Designing a nanobody against a GrpB family protein

How can one binder satisfy a surface that is partly greasy, partly charged and partly bare backbone? That is the problem posed by this site on a GrpB family protein from Hyphomicrobiales. All structures and outcomes here come from a predictive model rather than measurement, and real binding may differ.

Target: MKDEPAFNLVDTQDASLRAERLFNEVRLLVAAAVPIADIRHIGATAVPGCLTKGDLDIVVRVLADKFEQADQALSLLFPRNFGSIRTSTFSAFEDSAKAPHLGVQLVAIDGPHDFFHQFAEALKMSPELLQAYNELKMEFAGRDKTTYRRAKDAFIEKALAGYCRRK

Starting nanobody: QVQLQESGGGLVQPGGSLRLSCAASGSISKLYLVGWYRQAPGKQREQVATIESDGDTNYADSVKGRFTISRDNAKNTVYLQMNSLKPEDTAVYYCNAKDSRYQPDGDISWGQGTQVTVSS

Folding the sequences together gives this model.
Amino acid sequence: MKDEPAFNLVDTQDASLRAERLFNEVRLLVAAAVPIADIRHIGATAVPGCLTKGDLDIVVRVLADKFEQADQALSLLFPRNFGSIRTSTFSAFEDSAKAPHLGVQLVAIDGPHDFFHQFAEALKMSPELLQAYNELKMEFAGRDKTTYRRAKDAFIEKALAGYCRRK
Amino acid sequence: QVQLQESGGGLVQPGGSLRLSCAASGSISKLYLVGWYRQAPGKQREQVATIESDGDTNYADSVKGRFTISRDNAKNTVYLQMNSLKPEDTAVYYCNAKDSRYQPDGDISWGQGTQVTVSS
């Protein structure tokens, strides 16, 4: 289970460089195991200027009819994240032995959880949205993690609704 | 914070049935997902069945066709109907609620668990 913050404000440039280095290694490993996947760096370390605790998050997007096959393949590479949900269209993996910490989200394309890449893109396309997201993180620095999670969830919902309206 | 209480466990013979209940101290209509999980001795806790706020359900392969999850919003209760029980189903069963649609590892709480034993 990933708890965010109380987060440490880390040098975002250094965090992004370490995450990108690991992403390049992991992408090759995942592509070999799931050749048809759309593999993307997501989360705060994928967005220039986004405050982060430094984790690497990856989404692996596959067609719905390939989901179970991909899930089995990824389970051989990474431990499952048993703190996360697992459905016919979403599963999660993590590896705390990696530096930075690795999170991997497997999603069915067009499924209910196929939003991680959209949120990352929304933040990249709107300096105002990114500023608001960073302000949210700073507001909750050192505060109760449950309250932060609910505020973050509401923020993401609004950001995705705005992104979809503009498309 | 919503509190969850499981009940309905017990001892049954192989092929038998049980119905587990997960009663919530608050409204479950606002929760994005409620699920049943189980943990057998020496094993990791695993997801058994989930039900979303819109009624969509999901099941582990090992229980599909035998278990049915349902919800009663008026009673703030989620049920797990377990049919055709096997010794492999022996475990402590827990319910859990997820309140974060966009952070799949966000949760409100776990219940205390209810023991299901399928003796052969």

Numbering runs sequentially along each chain, without an antibody scheme. At the start, the binder's CDR3 loop makes most of the contacts. Its Pro104 sits against the target's Ile85, Phe90 and Phe116, while its Tyr102 and Gln103 lie along a target helix bearing Arg149 and Asp153. Each round makes replacements in the parent sequence, the best design so far.

Problem: What does D99T/R101K/D105P/G106A do to CDR3?

Solution: It gives a poorer predicted binder. The binder's Asp105 rested on target Ser84, and the other replaced residues only grazed the target, yet the variant cannot be placed reliably. Adding proline and removing glycine may restrict the loop's shape, though no replacement is isolated.

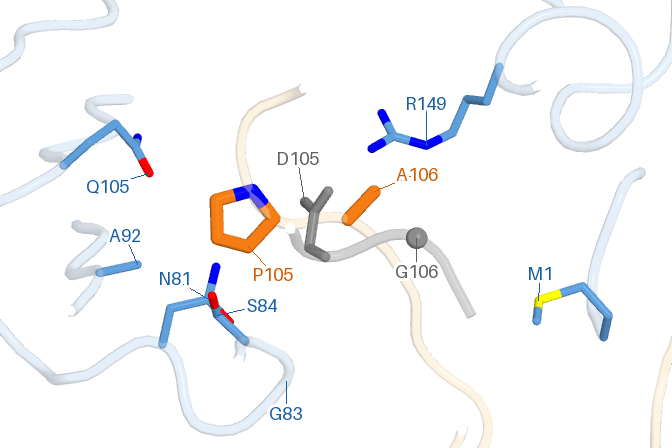
D105P and G106A near target Gly83, Ser84 and Arg149, with old side chains gray, new ones orange and target residues blue. Here and below, any dashes link polar atoms that lie close in one sampled model; only those that persist from model to model count as bonds in the text.

Problem: What follows from D107N, which removes a CDR3 charge?

Solution: Predicted affinity is essentially unchanged, and the parent stays. Binder Asp107 had no stable partner, and asparagine merely brushes target Gly83 and Arg149, so the charge seems to contribute little here.

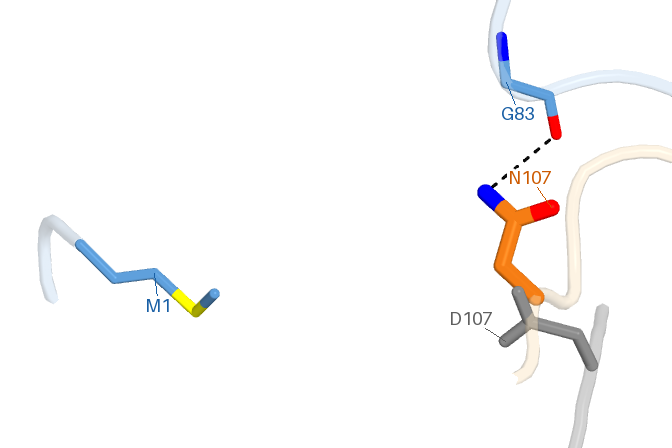
D107N with target Met1 and Gly83.

Problem: How does L33Y in CDR1 fare?

Solution: It scores above the parent sequence and takes its place. Leucine touched only target Ile85. Tyrosine keeps that contact, reaches target Thr87 and hydrogen-bonds to the backbone of Arg86. A longer, flat side chain appears to cover this loop better.

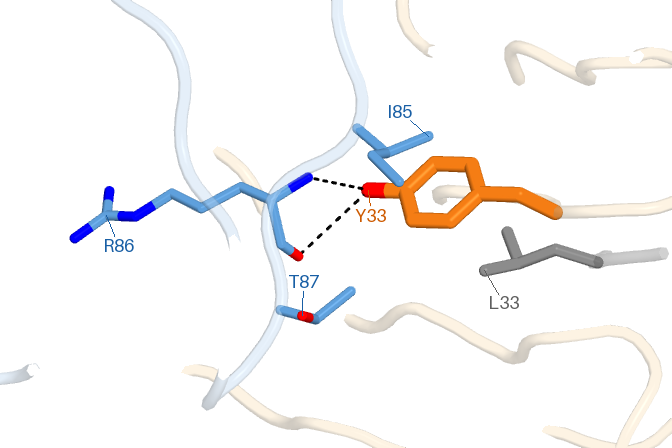
L33Y beside target Ile85, Arg86 and Thr87.

Problem: What happens when Y33F removes the hydroxyl from that ring?

Solution: The two designs score alike, and tyrosine is retained. Phenylalanine still covers target Ile85 and Thr87 but makes no bond to Arg86. This suggests that the ring's packing supplies most of the gain over leucine.

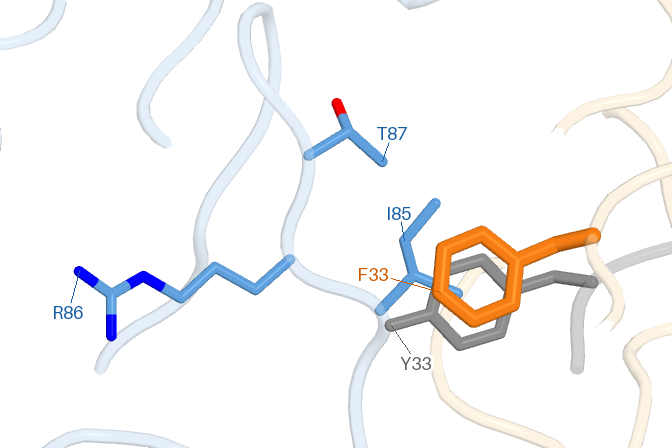
Y33F beside target Ile85, Arg86 and Thr87.

Problem: What comes of Y32L/Y33L/S100E/Y102K, spanning CDR1 and CDR3?

Solution: The variant is far inferior by the score, and its position on the target is uncertain. It gives up the ring at binder position 33 and also Tyr102, which lay against target Phe115, Ile156 and Leu160. Binder Ser100 hydrogen-bonded to target Asp153, which might repel a glutamate. Any of these could contribute.

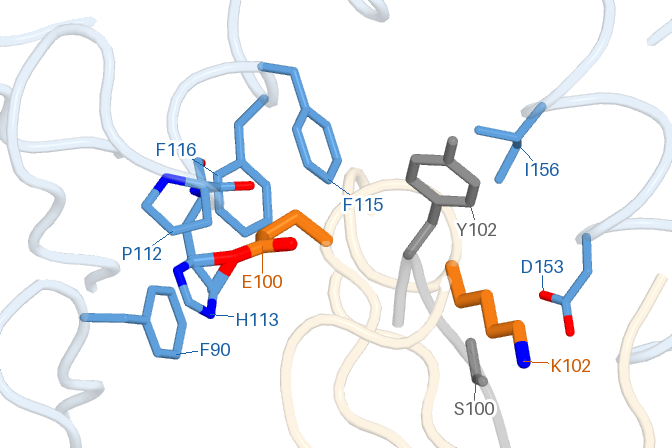
Y102K and S100E with target residues including Phe115, Asp153 and Ile156.

Problem: How does D107Q, a longer and neutral side chain in CDR3, compare?

Solution: It scores level with the parent sequence, which stays. Aspartate skimmed the target, whereas glutamine hydrogen-bonds to the backbone of target Gly83. Such a bond may simply substitute for one to water.

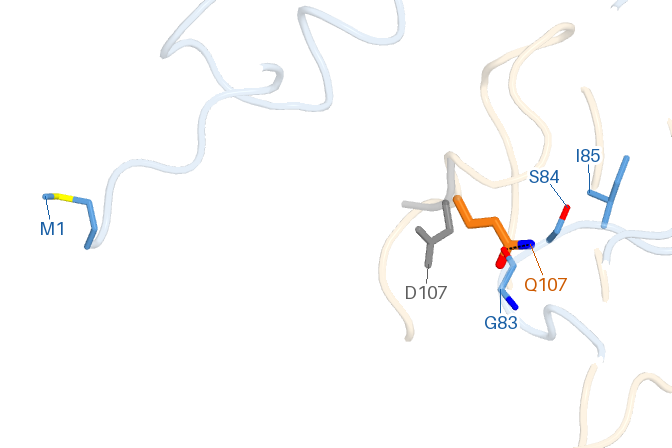
D107Q near target Met1, Gly83, Ser84 and Ile85.

Problem: What does K98Y do at the base of CDR3?

Solution: Predicted affinity holds steady, and lysine remains. Tyrosine preserves the packing against target Ile85 but drops the hydrogen bond to the Gly83 backbone. That bond appears dispensable, although neighboring contacts also shift.

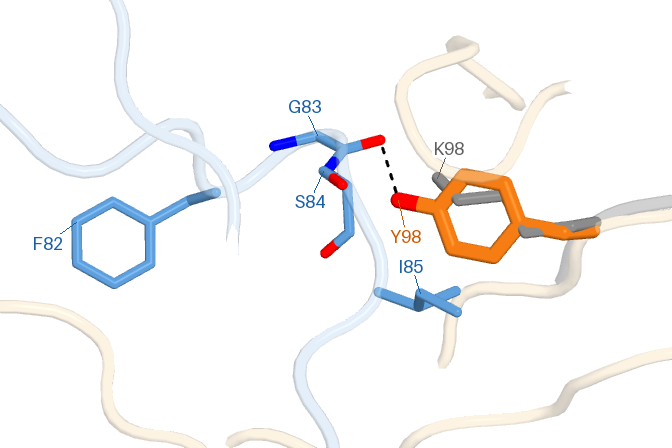
K98Y beside target Phe82, Gly83, Ser84 and Ile85.

Problem: What is the effect of Y32H/Y33L/Y102L/D105S in CDR1 and CDR3?

Solution: Predicted affinity decreases sharply, and no dependable binding arrangement emerges. As in round 5, the binder loses the rings of Tyr33 and Tyr102, which covered the target's loop and helix respectively. The shared loss is suggestive, but the other replacements cannot be cleared.

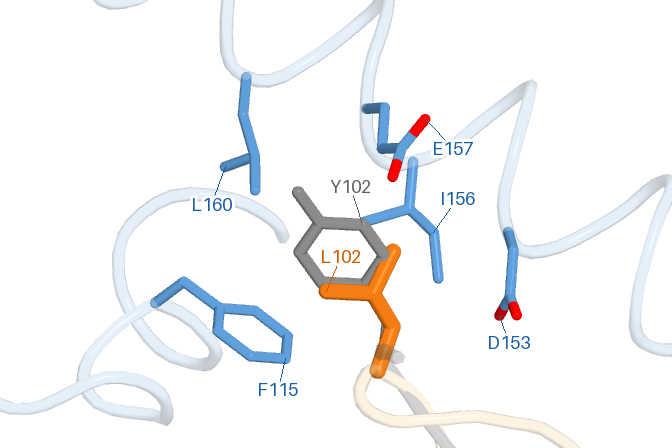
Y102L with target Phe115, Asp153, Ile156, Glu157 and Leu160.

Problem: What does D105T do in CDR3?

Solution: It makes a far better predicted binder and becomes the parent sequence. Aspartate rested on target Ser84, while threonine also reaches Phe90. A small, uncharged side chain with a methyl group probably suits that aromatic neighbor better than a carboxylate does. Elsewhere, binder Ile108 settles against target Gly83 and Ile85, and binder Lys98 loses its bond to Gly83.

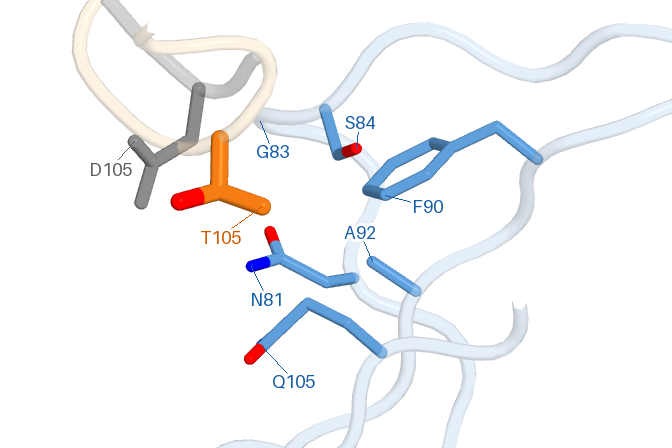
D105T among target residues including Ser84, Phe90 and Gln105.

Problem: How does the CDR3 combination D99K/Q103R/D107P/I108L fare?

Solution: It scores far below the parent sequence. In that parent, binder Asp99 and Asp107 form salt bridges with target Arg149 and Lys145, and both vanish. Binder Gln103 hydrogen-bonded to target Asp153 and the Arg149 backbone, whereas arginine loses these bonds and brings positive charge close to Arg149. A more positive loop plausibly suits this basic patch poorly, though the blame cannot be divided.

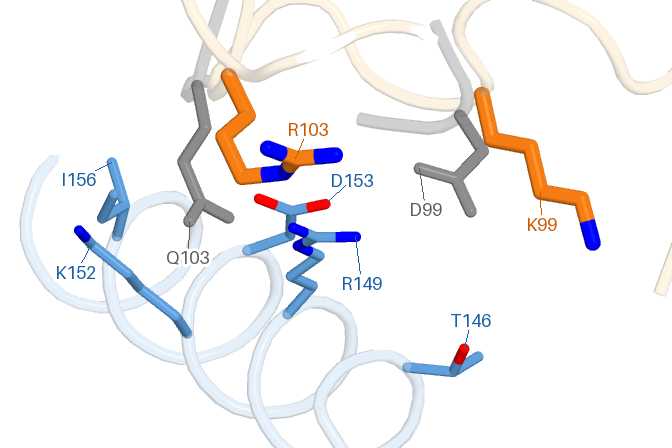
Q103R and D99K near target Arg149, Lys152 and Asp153.

Problem: What does I108L do alone?

Solution: The score hardly moves, so isoleucine stays. Leucine keeps contact with target Gly83 and trades Ile85 for Ser84. Either shape seems acceptable, so this replacement alone is unlikely to explain round 10.

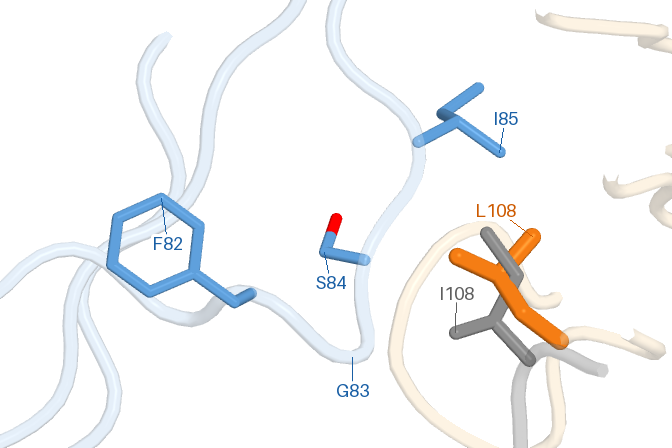
I108L beside target Phe82, Gly83, Ser84 and Ile85.

Problem: What results from S27R/Y102F/D107T/I108L across CDR1 and CDR3?

Solution: This is a poorer predicted binder. Phenylalanine keeps all the contacts of binder Tyr102, and the new Arg27 gains a hydrogen bond to target Arg150 through its backbone. However, Thr107 gives up the salt bridge to target Lys145, and binder Ser100 loses its bond to target Asp153. These polar losses may matter, but the cause is not isolated.

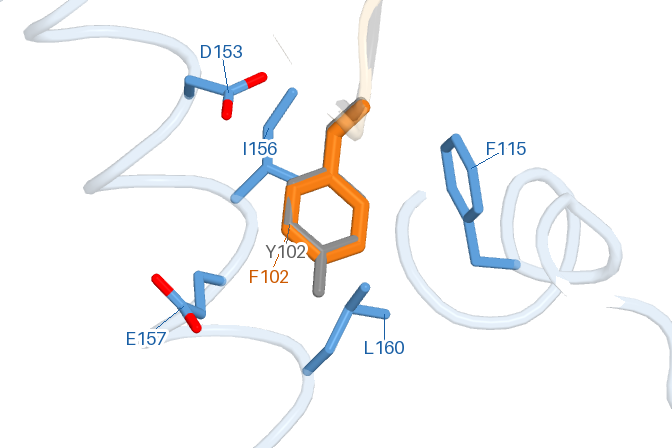
Y102F with target Phe115, Asp153, Ile156, Glu157 and Leu160.

Problem: What does D99Y/Q103M/P104M/D107N do to CDR3?

Solution: Predicted affinity falls steeply. The salt bridges to target Arg149 and Lys145 disappear, and Met103 cannot reproduce glutamine's hydrogen bonds to the helix. Met104 still touches target Ile85 and Phe90, but loses proline's contact with Phe116 and its backbone pairing with Ile85. The loop probably suffers in several places at once.

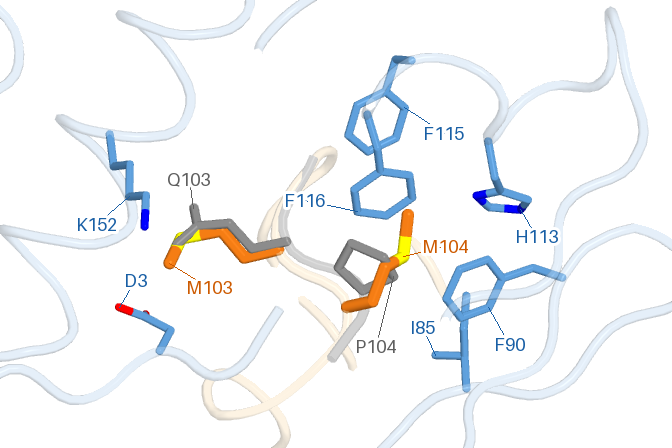
P104M and Q103M near target Ile85, Phe90, Phe116 and Lys152.

Problem: What is the effect of T57I in CDR2?

Solution: It scores about the same and is not carried forward. Neither side chain makes lasting contact with the target, so the added nonpolar surface presumably has nothing to rest against.

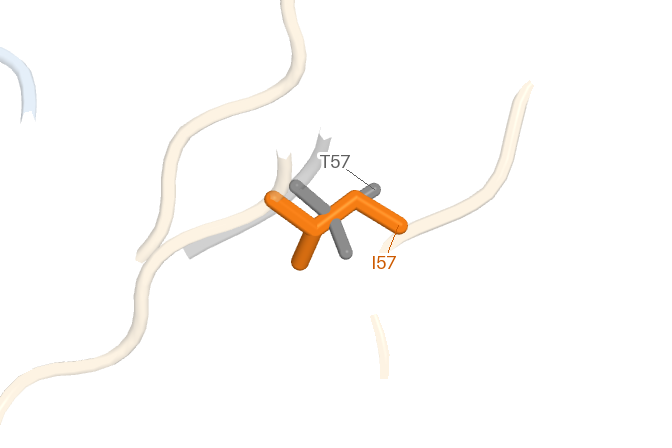
T57I, with no target residue near enough to be drawn.

Problem: How does I28L/Y33W/D99E/D107E, in CDR1 and CDR3, compare?

Solution: By the score it is greatly inferior. Binder position 28 stays out of contact, and Glu99 and Glu107 find salt bridges with target Arg150 and Arg149. Tryptophan, however, keeps only target Ile85, losing Thr87 and the Arg86 bond, and binder Gln103 loses its bond to target Asp153. The larger ring may fit badly, but it is not tested alone.

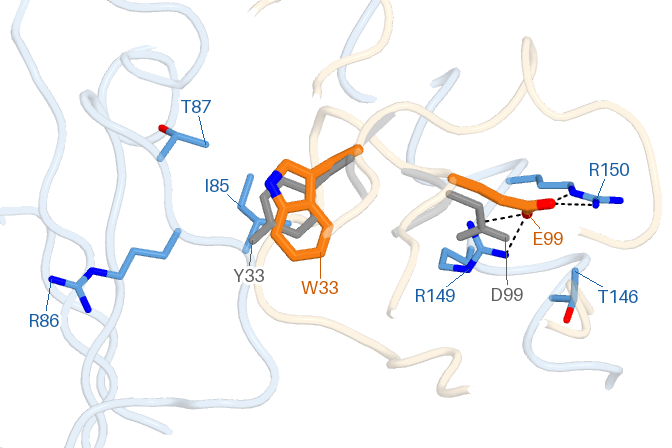
Y33W and D99E with target Ile85, Arg86, Thr87, Arg149 and Arg150.

Problem: What does D107E do by itself?

Solution: Predicted affinity is much the same, and the parent stands. Glutamate preserves aspartate's salt bridge to target Lys145, while hydrogen bonds elsewhere come and go. Either acid appears to serve.

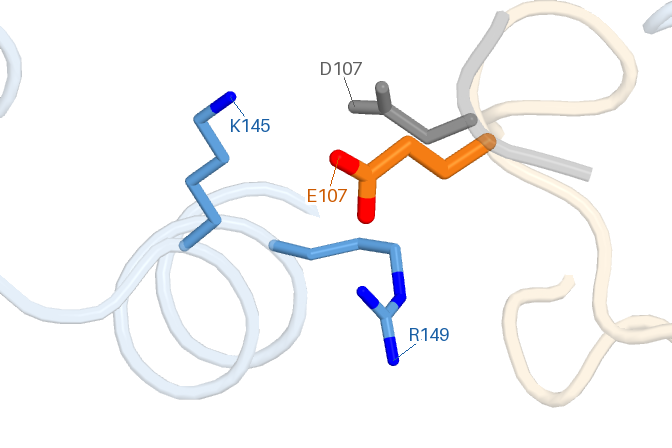
D107E near target Lys145 and Arg149.

Problem: What follows from N58L/S100T/D107E/I108L in CDR2 and CDR3?

Solution: Predicted affinity increases, and this becomes the parent sequence. Binder Asn58 only grazed target Ser88, whereas leucine lies against Arg86 and Thr87. Thr100 packs against target Asp153 in place of serine's hydrogen bond. Binder Glu107 now pairs with target Arg149, and binder Asp99 moves to Arg150. Since D107E and I108L each changed little alone, the gain may come from position 58, position 100 or the combination.

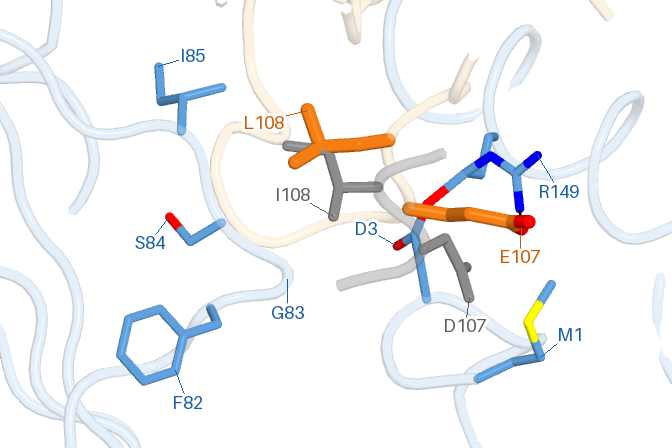
I108L and D107E near target Gly83, Ser84, Ile85 and Arg149.

Problem: What does E52V do in CDR2?

Solution: It scores on a par with the parent sequence, so glutamate stays. Valine keeps contact with target Thr87 but loses the hydrogen bonds to Thr87 and His113. Binder Tyr32 takes up contact with that histidine, which may compensate.

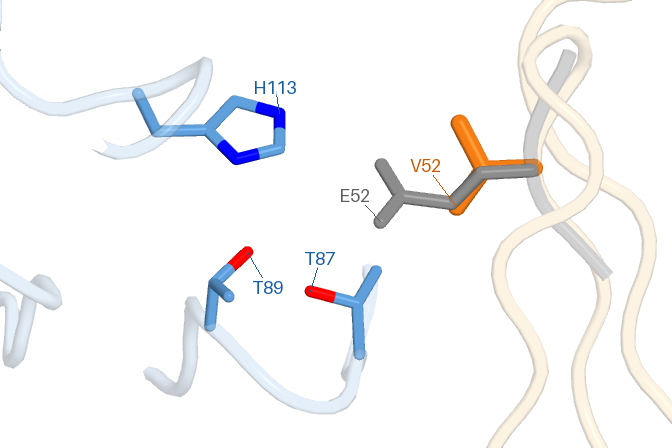
E52V with target Thr87, Thr89 and His113.

The best design is the one from round 17, carrying L33Y/N58L/S100T/D105T/D107E/I108L. It scores far above the starting nanobody, and its interface is modelled with confidence.

Final nanobody: QVQLQESGGGLVQPGGSLRLSCAASGSISKLYYVGWYRQAPGKQREQVATIESDGDTLYADSVKGRFTISRDNAKNTVYLQMNSLKPEDTAVYYCNAKDTRYQPTGELSWGQGTQVTVSS

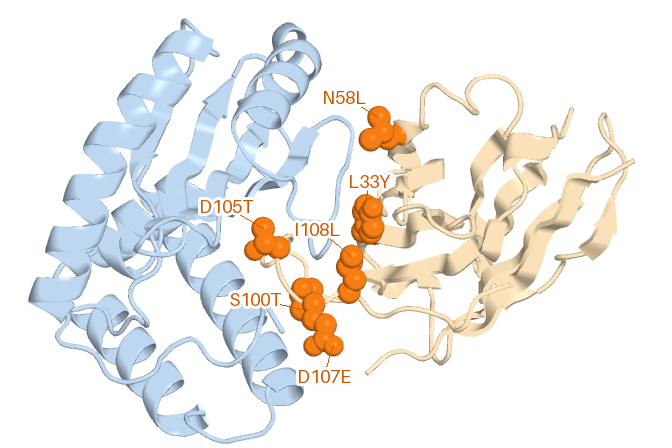
The whole final complex, with the target pale blue, the binder pale orange and side chains that differ from the start as orange spheres.

What does this target want from a binder? The predictions most clearly favor threonine at binder position 105, beside target Ser84 and Phe90, and a tyrosine or phenylalanine ring at position 33, over target Ile85 and Thr87. Leucine at binder position 58 and threonine at 100 belong to the best design, but neither is tested alone.

The modelled interface also rests on the binder's CDR3 tip: a ring at 102 against target Phe115, Ile156 and Leu160, Gln103 hydrogen-bonding to the helix, and Pro104 against target Ile85, Phe90 and Phe116. Acids at binder positions 99 and 107 complement the target's basic patch. Support for these choices comes mainly from contacts and combined replacements. Binder positions 52, 57, 98 and 108 tolerate the single alternatives tried.

The predictions argue against aspartate at binder position 105 and leucine at 33 and, less certainly, against tryptophan at 33, disturbing the CDR3 tip or placing positive charge near target Arg149. An extra hydrogen bond alone need not raise predicted affinity, and the clearest gains accompany wider packing against the target's Ser84 to Phe90 stretch.